# Designing a nanobody against a Cro/CI family regulator

The target is a Cro/CI family transcriptional regulator from Gammaproteobacteria, or possibly one domain of it. The site considered here spans two helical stretches and the loop at its C-terminal end.

Target sequence: MHTLLTRFGTKSAIAAALGITPEGVSNAFRRGKVPSTWVAKLKQQGLSQSELAELPLTDEGRAIVSAFTGQL

Starting nanobody: QVQLVESGGGLVQPGGSLRLSCAASGFTSEEYRSYELGWFRQAPGQGLEAVAAISGDGRRTYYADSVKGRFTISRDNSKNTLYLQMNSLRAEDTAVYYCAANAFYYDPSKPPELYWGQGTLVTVSS

Predicted structure:
Amino acid sequence: MHTLLTRFGTKSAIAAALGITPEGVSNAFRRGKVPSTWVAKLKQQGLSQSELAELPLTDEGRAIVSAFTGQL
Amino acid sequence: QVQLVESGGGLVQPGGSLRLSCAASGFTSEEYRSYELGWFRQAPGQGLEAVAAISGDGRRTYYADSVKGRFTISRDNSKNTLYLQMNSLRAEDTAVYYCAANAFYYDPSKPPELYWGQGTLVTVSS
Repeated sequence: MHTLLTRFGTKSAIAAALGITPEGVSNAFRRGKVPSTWVAKLKQQGLSQSELAELPLTDEGRAIVSAFTGQL
Repeated sequence: QVQLVESGGGLVQPGGSLRLSCAASGFTSEEYRSYELGWFRQAPGQGLEAVAAISGDGRRTYYADSVKGRFTISRDNSKNTLYLQMNSLRAEDTAVYYCAANAFYYDPSKPPELYWGQGTLVTVSS
């Protein structure tokens, strides 16, 4: 979760950049896990494969990063 | 409504072959080409593993090391269908295989950018 705050500054900025609700961002921070549906959005915001791989991803998100980022 | 439906799973002996298909509906052909596609698998009691992936235009591919040289991913964008040709199958390839479609570009007017199929079971056993 630290990478997201370093990149975007605030939870509100994350919500705005990814086009998700503030509640959705707050839930992800409370759980300490990045939802798998954020991976494509974060890639589009310019996160590198190494930045995406450092996130506390779900199992689905980790598989997606493995397959869909940096290699295609 | 977007749907992904896998088919082609079944029981096969070690060294055998299977071809999986994933039919996509609810996409125009133009929309379908904007999606990266992949095959994922989950063996009983194991986590989800990425098997292979393919870019929207079909020109770039990814394979897990465990399947390189044995499996081939392909897509037919005119039929909205993804394929996985599996050769030289081994017992450790036994799993439920899922296809997934991942949007390459964000569009806030669209439904969620990641779609999964229901899975098809592949069993490799003597």

Numbering runs sequentially along each chain, not by an antibody scheme. All structures and binding outcomes here are computed, and none has been measured. Each variant is compared with the baseline, the best design so far. The first baseline is the 126-residue starting nanobody, which has no reliable placement on the target.

## 1. E36V and N102R

Q: Is the E36V/N102R variant a gain, a loss, or neutral for binding?

A: A predicted loss. The binder trades acidic Glu36 in CDR1 for valine, and Asn102 in CDR3 for a long, positive arginine. Neither design docks convincingly, so contacts cannot explain the result.

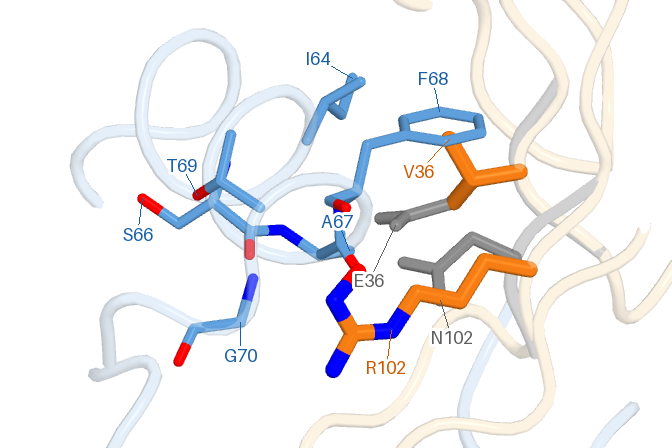
N102R and E36V near target Ile64, Ala67 and Phe68, with the old binder laid onto the new pose, old side chains gray, new ones orange and target residues blue. Dashes in these pictures mark polar contacts in a single prediction; a bond that most other predictions lack is treated as absent in the text.

## 2. G38I and Y106L

Q: Is binding enhanced by G38I with Y106L?

A: No, predicted binding is diminished. The binder gains a branched side chain in CDR1 and loses an aromatic ring in CDR3. Its placement remains uncertain, as does the cause.

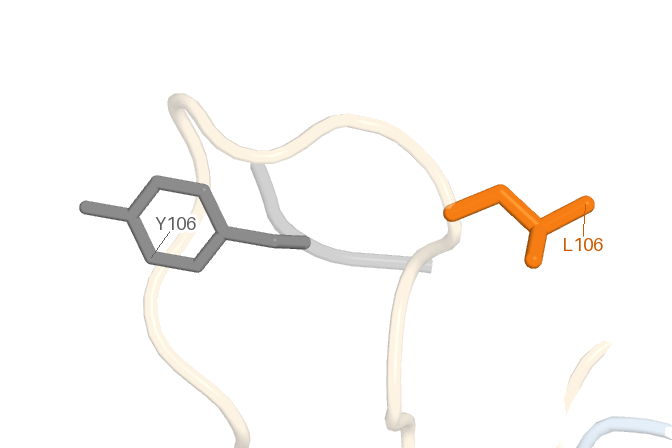
Y106L, with the old binder laid onto the new pose and no target residue close enough to draw.

## 3. A53V and F104M

Q: Could you say whether A53V with F104M is favourable for binding?

A: It is computed to be unfavourable. Binder Ala53 in CDR2 grows bulkier, while the Phe104 ring in CDR3 becomes a flexible chain. There are no trustworthy contacts to interpret.

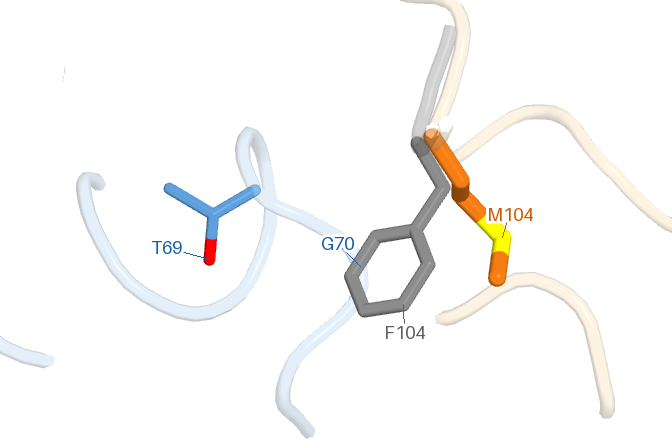
F104M near target Thr69 and Gly70, with the old binder laid onto the new pose.

## 4. N102A

Q: How would you label N102A: gain, loss, or neutral?

A: A loss in modelled binding. Replacing the amide of binder Asn102 with a methyl group leaves the pose unresolved, so simply removing polarity here appears insufficient. The starting design remains the baseline.

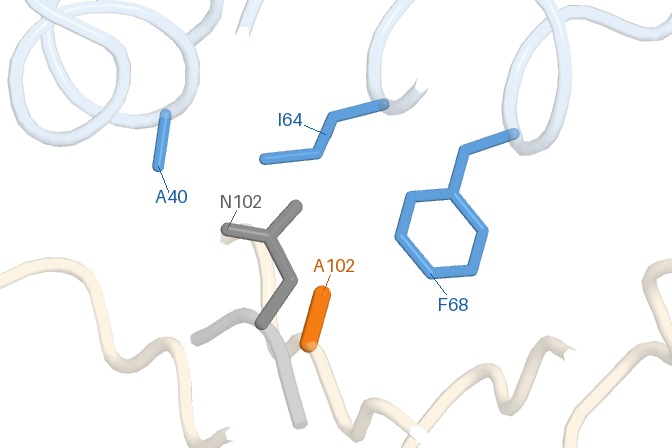
N102A beside target Ala40, Ile64 and Phe68.

## 5. N102M and E113K

Q: Does N102M with E113K enhance binding?

A: Yes, predicted binding is enhanced, and the nanobody now has a credible pose. In CDR3, Met102 rests against target Ala40, Ile64 and Phe68, while Lys113 makes no lasting target contact. A long nonpolar side chain plausibly suits this hydrophobic patch better than asparagine, alanine or arginine, though the charge reversal at 113 could also contribute. Both substitutions enter the baseline.

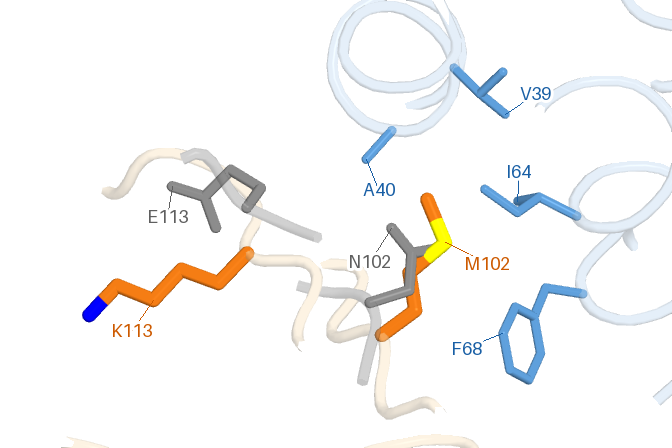
N102M and E113K with target Val39, Ala40, Ile64 and Phe68.

## 6. F104V and P112L

Q: Is F104V with P112L a favourable change?

A: No, the prediction is unfavourable. In the baseline's CDR3, Phe104 lies against target Ala40, Lys43 and Phe68, and Pro112 against target Ala40, Lys41 and Gln44. The variant has no dependable pose. Losing either the broad aromatic surface or proline's stiffness could be responsible.

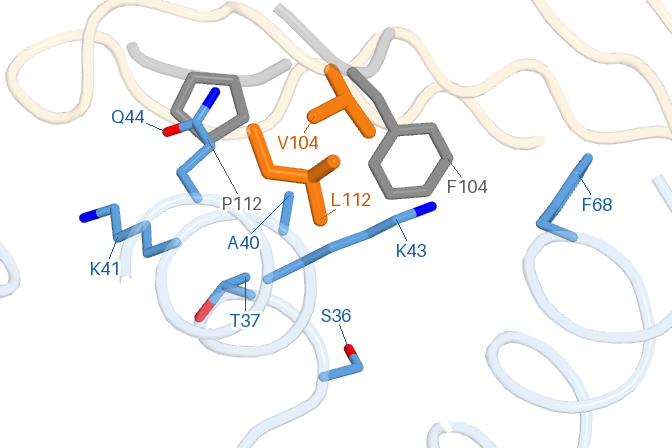
P112L and F104V with target Ala40, Lys41, Lys43, Gln44 and Phe68.

## 7. E36V and F104D

Q: Gain, loss, or neutral: which describes E36V with F104D?

A: A large predicted loss. Binder Glu36 meets target Phe68 and Leu72 in the baseline, and binder Phe104 also reaches Phe68. The variant cannot be placed reliably. Aspartate is probably costly to bury where a ring sits, but valine at 36 may share the blame.

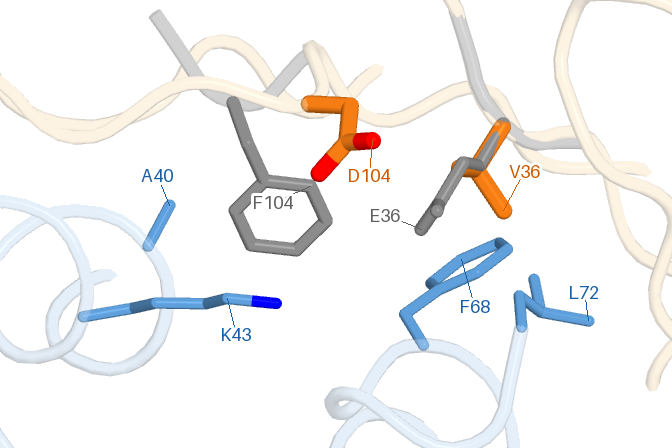
F104D and E36V laid onto the baseline pose, near target Ala40, Lys43, Phe68 and Leu72.

## 8. R60F and A100I

Q: Is binding enhanced by R60F with A100I?

A: No, it is expected to diminish. In the baseline, Arg60 in CDR2 leans on target Leu72, and Ala100 in CDR3 grazes target Phe68. Both replacements are more hydrophobic, yet the pose becomes uncertain, suggesting that shape matters as well as greasiness.

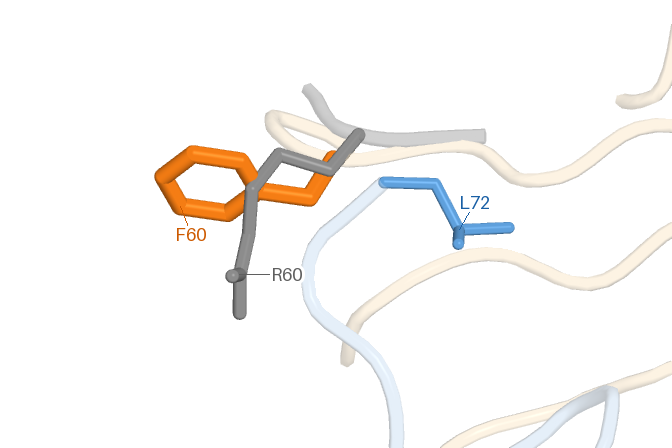
R60F beside target Leu72.

## 9. E36D

Q: Would you call E36D favourable for binding?

A: No, it is predicted to be strongly unfavourable. Aspartate keeps the charge of binder Glu36 but is one methylene shorter. The baseline's contacts with target Phe68 and Leu72 give way to an unresolved pose. In this baseline, side-chain length apparently matters even when charge is preserved.

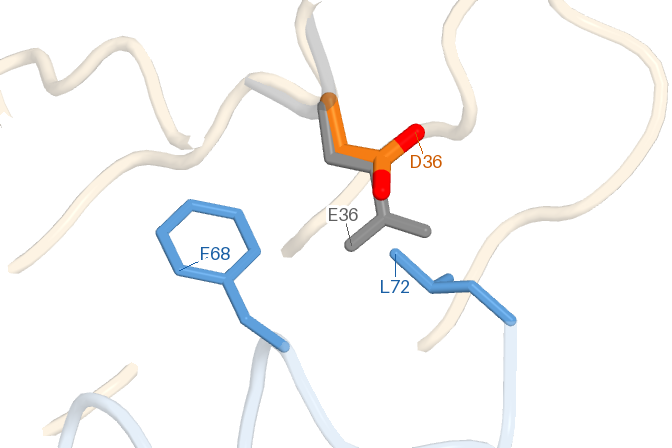
E36D laid onto the baseline pose, beside target Phe68 and Leu72.

## 10. G38N and M102I

Q: Is G38N with M102I a gain, a loss, or neutral?

A: A computed loss. Binder Gly38 only brushes target Phe68, while Met102 spans target Ala40, Ile64 and Phe68. The variant no longer docks convincingly. Asparagine may bring unwelcome polarity, or isoleucine's branch near the backbone may fit poorly.

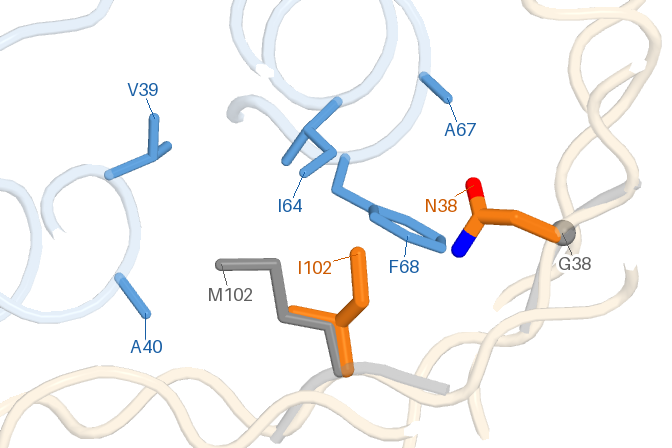
M102I and G38N laid onto the baseline pose, near target Ala40, Ile64, Ala67 and Phe68.

## 11. G38F and Y105T

Q: Does G38F with Y105T enhance binding?

A: No, modelled binding is greatly diminished. Binder Gly38 and Tyr105 make only glancing contact with target Phe68 and Gln44, respectively, yet the variant loses its defined pose. Light contact need not mean spare room, and a ring replacing glycine may crowd the interface.

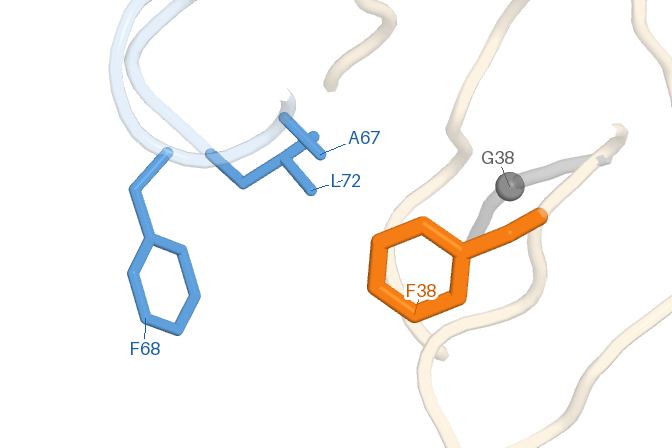
G38F with target Ala67, Phe68 and Leu72.

## 12. E36K and R60N

Q: Could you say whether E36K with R60N is favourable?

A: It is predicted to be unfavourable. Binder Glu36 and Arg60 both touch target Leu72 in the baseline. One reverses its charge and the other becomes short and neutral, leaving the placement doubtful. Their effects cannot be separated.

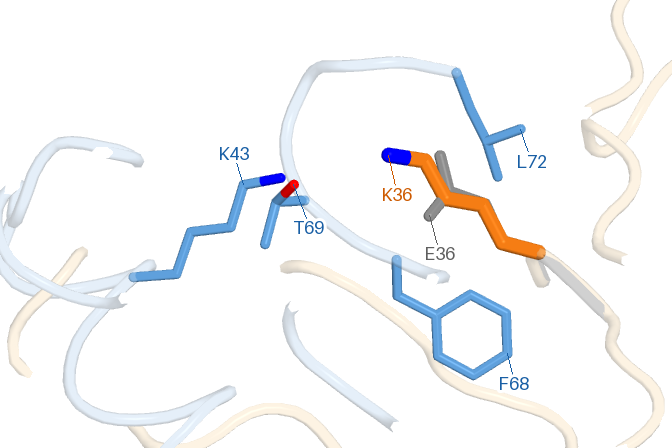
E36K laid onto the baseline pose, near target Lys43, Phe68, Thr69 and Leu72.

## 13. G38F and Y105D

Q: How would you label G38F with Y105D: gain, loss, or neutral?

A: A large loss in predicted binding. Light contacts with target Phe68 and Gln44 again give way to an uncertain pose. The shared G38F is a natural suspect in this variant and variant 11, although both also remove the binder's Tyr105 ring.

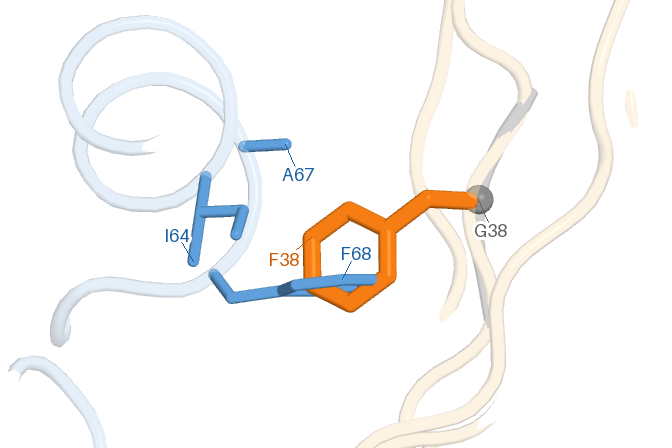
G38F laid onto the baseline pose, near target Ile64, Ala67 and Phe68.

## 14. D107N and P112Y

Q: Is binding enhanced by D107N with P112Y?

A: No, it is computed to fall sharply. Binder Asp107 skims target Gln44, while Pro112 nestles against target Ala40, Lys41 and Gln44. No reliable pose survives. Tyrosine may be too large for proline's place, though the lost charge at 107 could matter too.

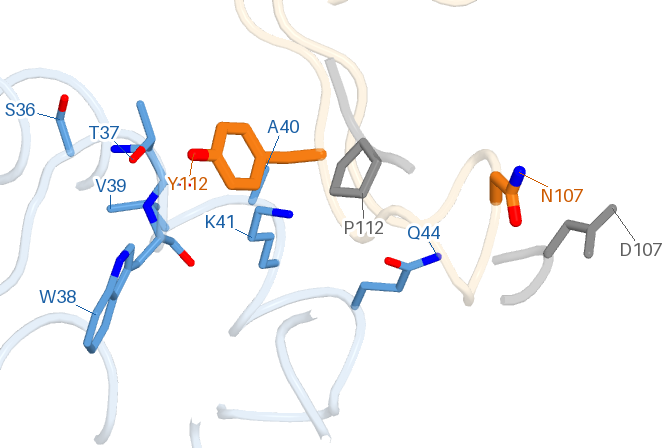
P112Y and D107N laid onto the baseline pose, near target Trp38, Ala40, Lys41 and Gln44.

## 15. E36I and P112T

Q: Is E36I with P112T a favourable change?

A: No, the prediction is strongly unfavourable. The substitutions affect two parts of the interface, at target Phe68 and Leu72 and along the target helix bearing Ala40, and the docking becomes unclear. Threonine is small but lacks proline's backbone constraint, hinting that loop shape matters, although its effect is not isolated.

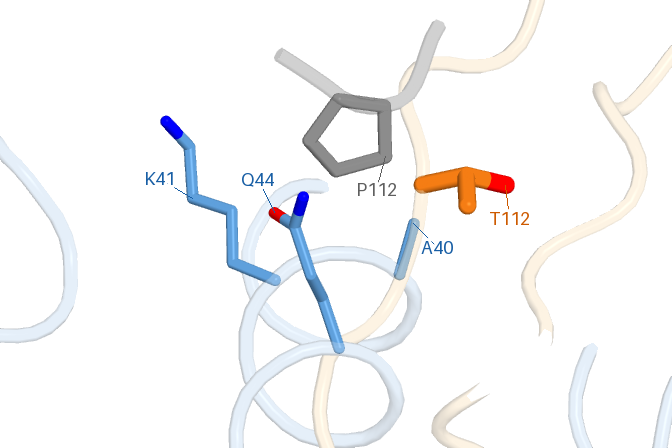
P112T laid onto the baseline pose, beside target Ala40, Lys41 and Gln44.

## 16. E36D and M102L

Q: Gain, loss, or neutral: which describes E36D with M102L?

A: A predicted gain. Binder Asp36 keeps glutamate's contacts with target Phe68 and Leu72. Leu102 retains Phe68 but gives up target Ala40 and Ile64, and the binder's framework Phe40 also parts from Ile64. These lost contacts do not explain the improvement.

Since E36D alone fares badly alongside Met102, the two positions may be coupled, perhaps through their fit around target Phe68. M102L is not tested alone, so the credit belongs to the pair. Both join the baseline.

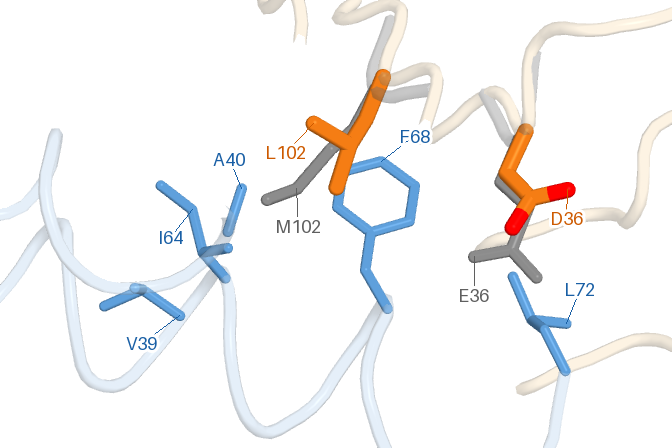
M102L and E36D with target Ala40, Ile64, Phe68 and Leu72.

## 17. F104Y

Q: Does F104Y enhance binding?

A: No, predicted binding is greatly diminished. Binder Phe104 sits against target Ala40 and Lys43, whereas tyrosine scarcely reaches Lys43. Binder Tyr105 and Asp107 also lose their backbone hydrogen bonds to target Gln44, and new contacts from binder Phe40 and Leu114 to target Ile64 do not compensate. The added hydroxyl probably displaces the ring and shifts the neighbouring loop.

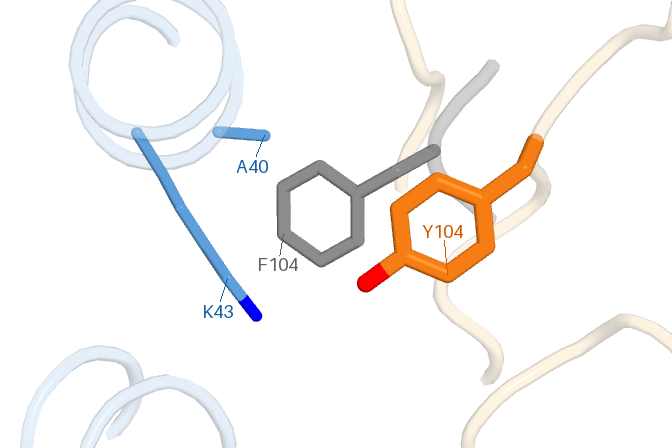
F104Y beside target Ala40 and Lys43.

## 18. Y62N

Q: Would you call Y62N favourable for binding?

A: Yes, it is modelled as favourable. Tyr62 in the binder's CDR2 presses against target Ser66, Ala67 and Gln71, while asparagine only lightly touches these and Leu72. A small polar side chain may better suit the end of a helix, where backbone groups are exposed. Asn62 is carried forward.

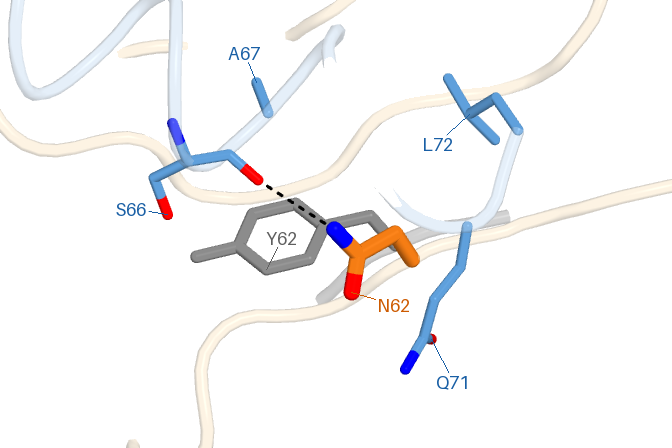
Y62N with target Ser66, Ala67, Gln71 and Leu72.

## 19. R60M and P111D

Q: Is R60M with P111D a gain, a loss, or neutral?

A: A gain in predicted binding. Binder Met60 keeps arginine's contact with target Leu72, using an uncharged, flexible chain. In CDR3, Pro111 merely grazes target Gln44, whereas Asp111 forms a salt bridge with target Lys41, and binder Pro108 now settles against Gln44. Either substitution could drive the gain, and both are kept.

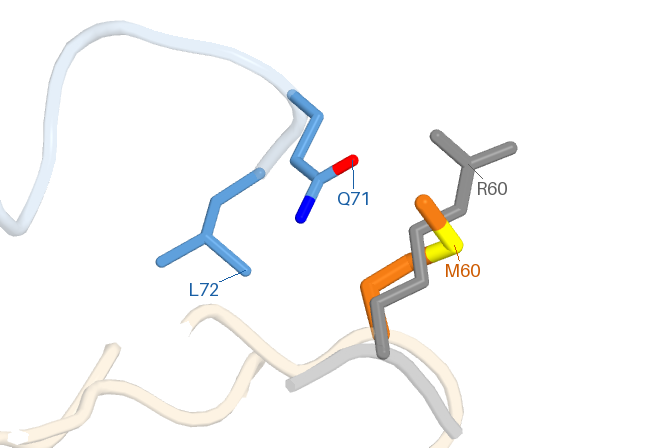
R60M beside target Gln71 and Leu72.

## The resulting design

The best design carries E36D, R60M, Y62N, N102L, P111D and E113K. It is predicted to bind far better than the start, with a confidently modelled interface.

Final sequence: QVQLVESGGGLVQPGGSLRLSCAASGFTSEEYRSYDLGWFRQAPGQGLEAVAAISGDGRMTNYADSVKGRFTISRDNSKNTLYLQMNSLRAEDTAVYYCAALAFYYDPSKDPKLYWGQGTLVTVSS

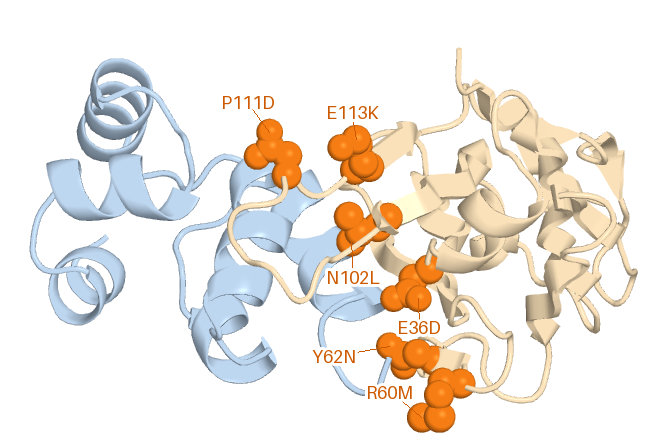
The whole final complex, with the target pale blue, the binder pale orange and side chains that differ from the start as orange spheres.

## What this target wants from a binder

The predictions favour a close, mostly nonpolar fit around target Phe68, supplied by binder Phe40, Ala53, Ala100, Leu102 and Phe104, together with Asp36. Position 102 does well with methionine or leucine, but aspartate at 36 is favoured only alongside leucine. Binder Met60 covers target Leu72, while framework Leu48, Ala50 and Trp116 extend the interface along the target helix from Glu60 to Ala67.

On the other helical stretch, the favoured binder keeps Phe104 and Pro112 against target Ala40. Polar contacts complete the modelled fit: binder Tyr105 and Lys110 make backbone hydrogen bonds to target Gln44, and acidic Asp111 pairs with target Lys41. Across the site, the binder's small amide Asn62 hydrogen-bonds to the backbone of target Ser66.

The clearest changes to avoid in the binder are tyrosine at 104, alanine at 102, and Asp36 alongside Met102. Replacing Gly38 or Pro112 also fares poorly every time, though always in company with another substitution. Overall, the predictions favour side chains that fit together and preserve the CDR3 contacts over those that simply add bulk.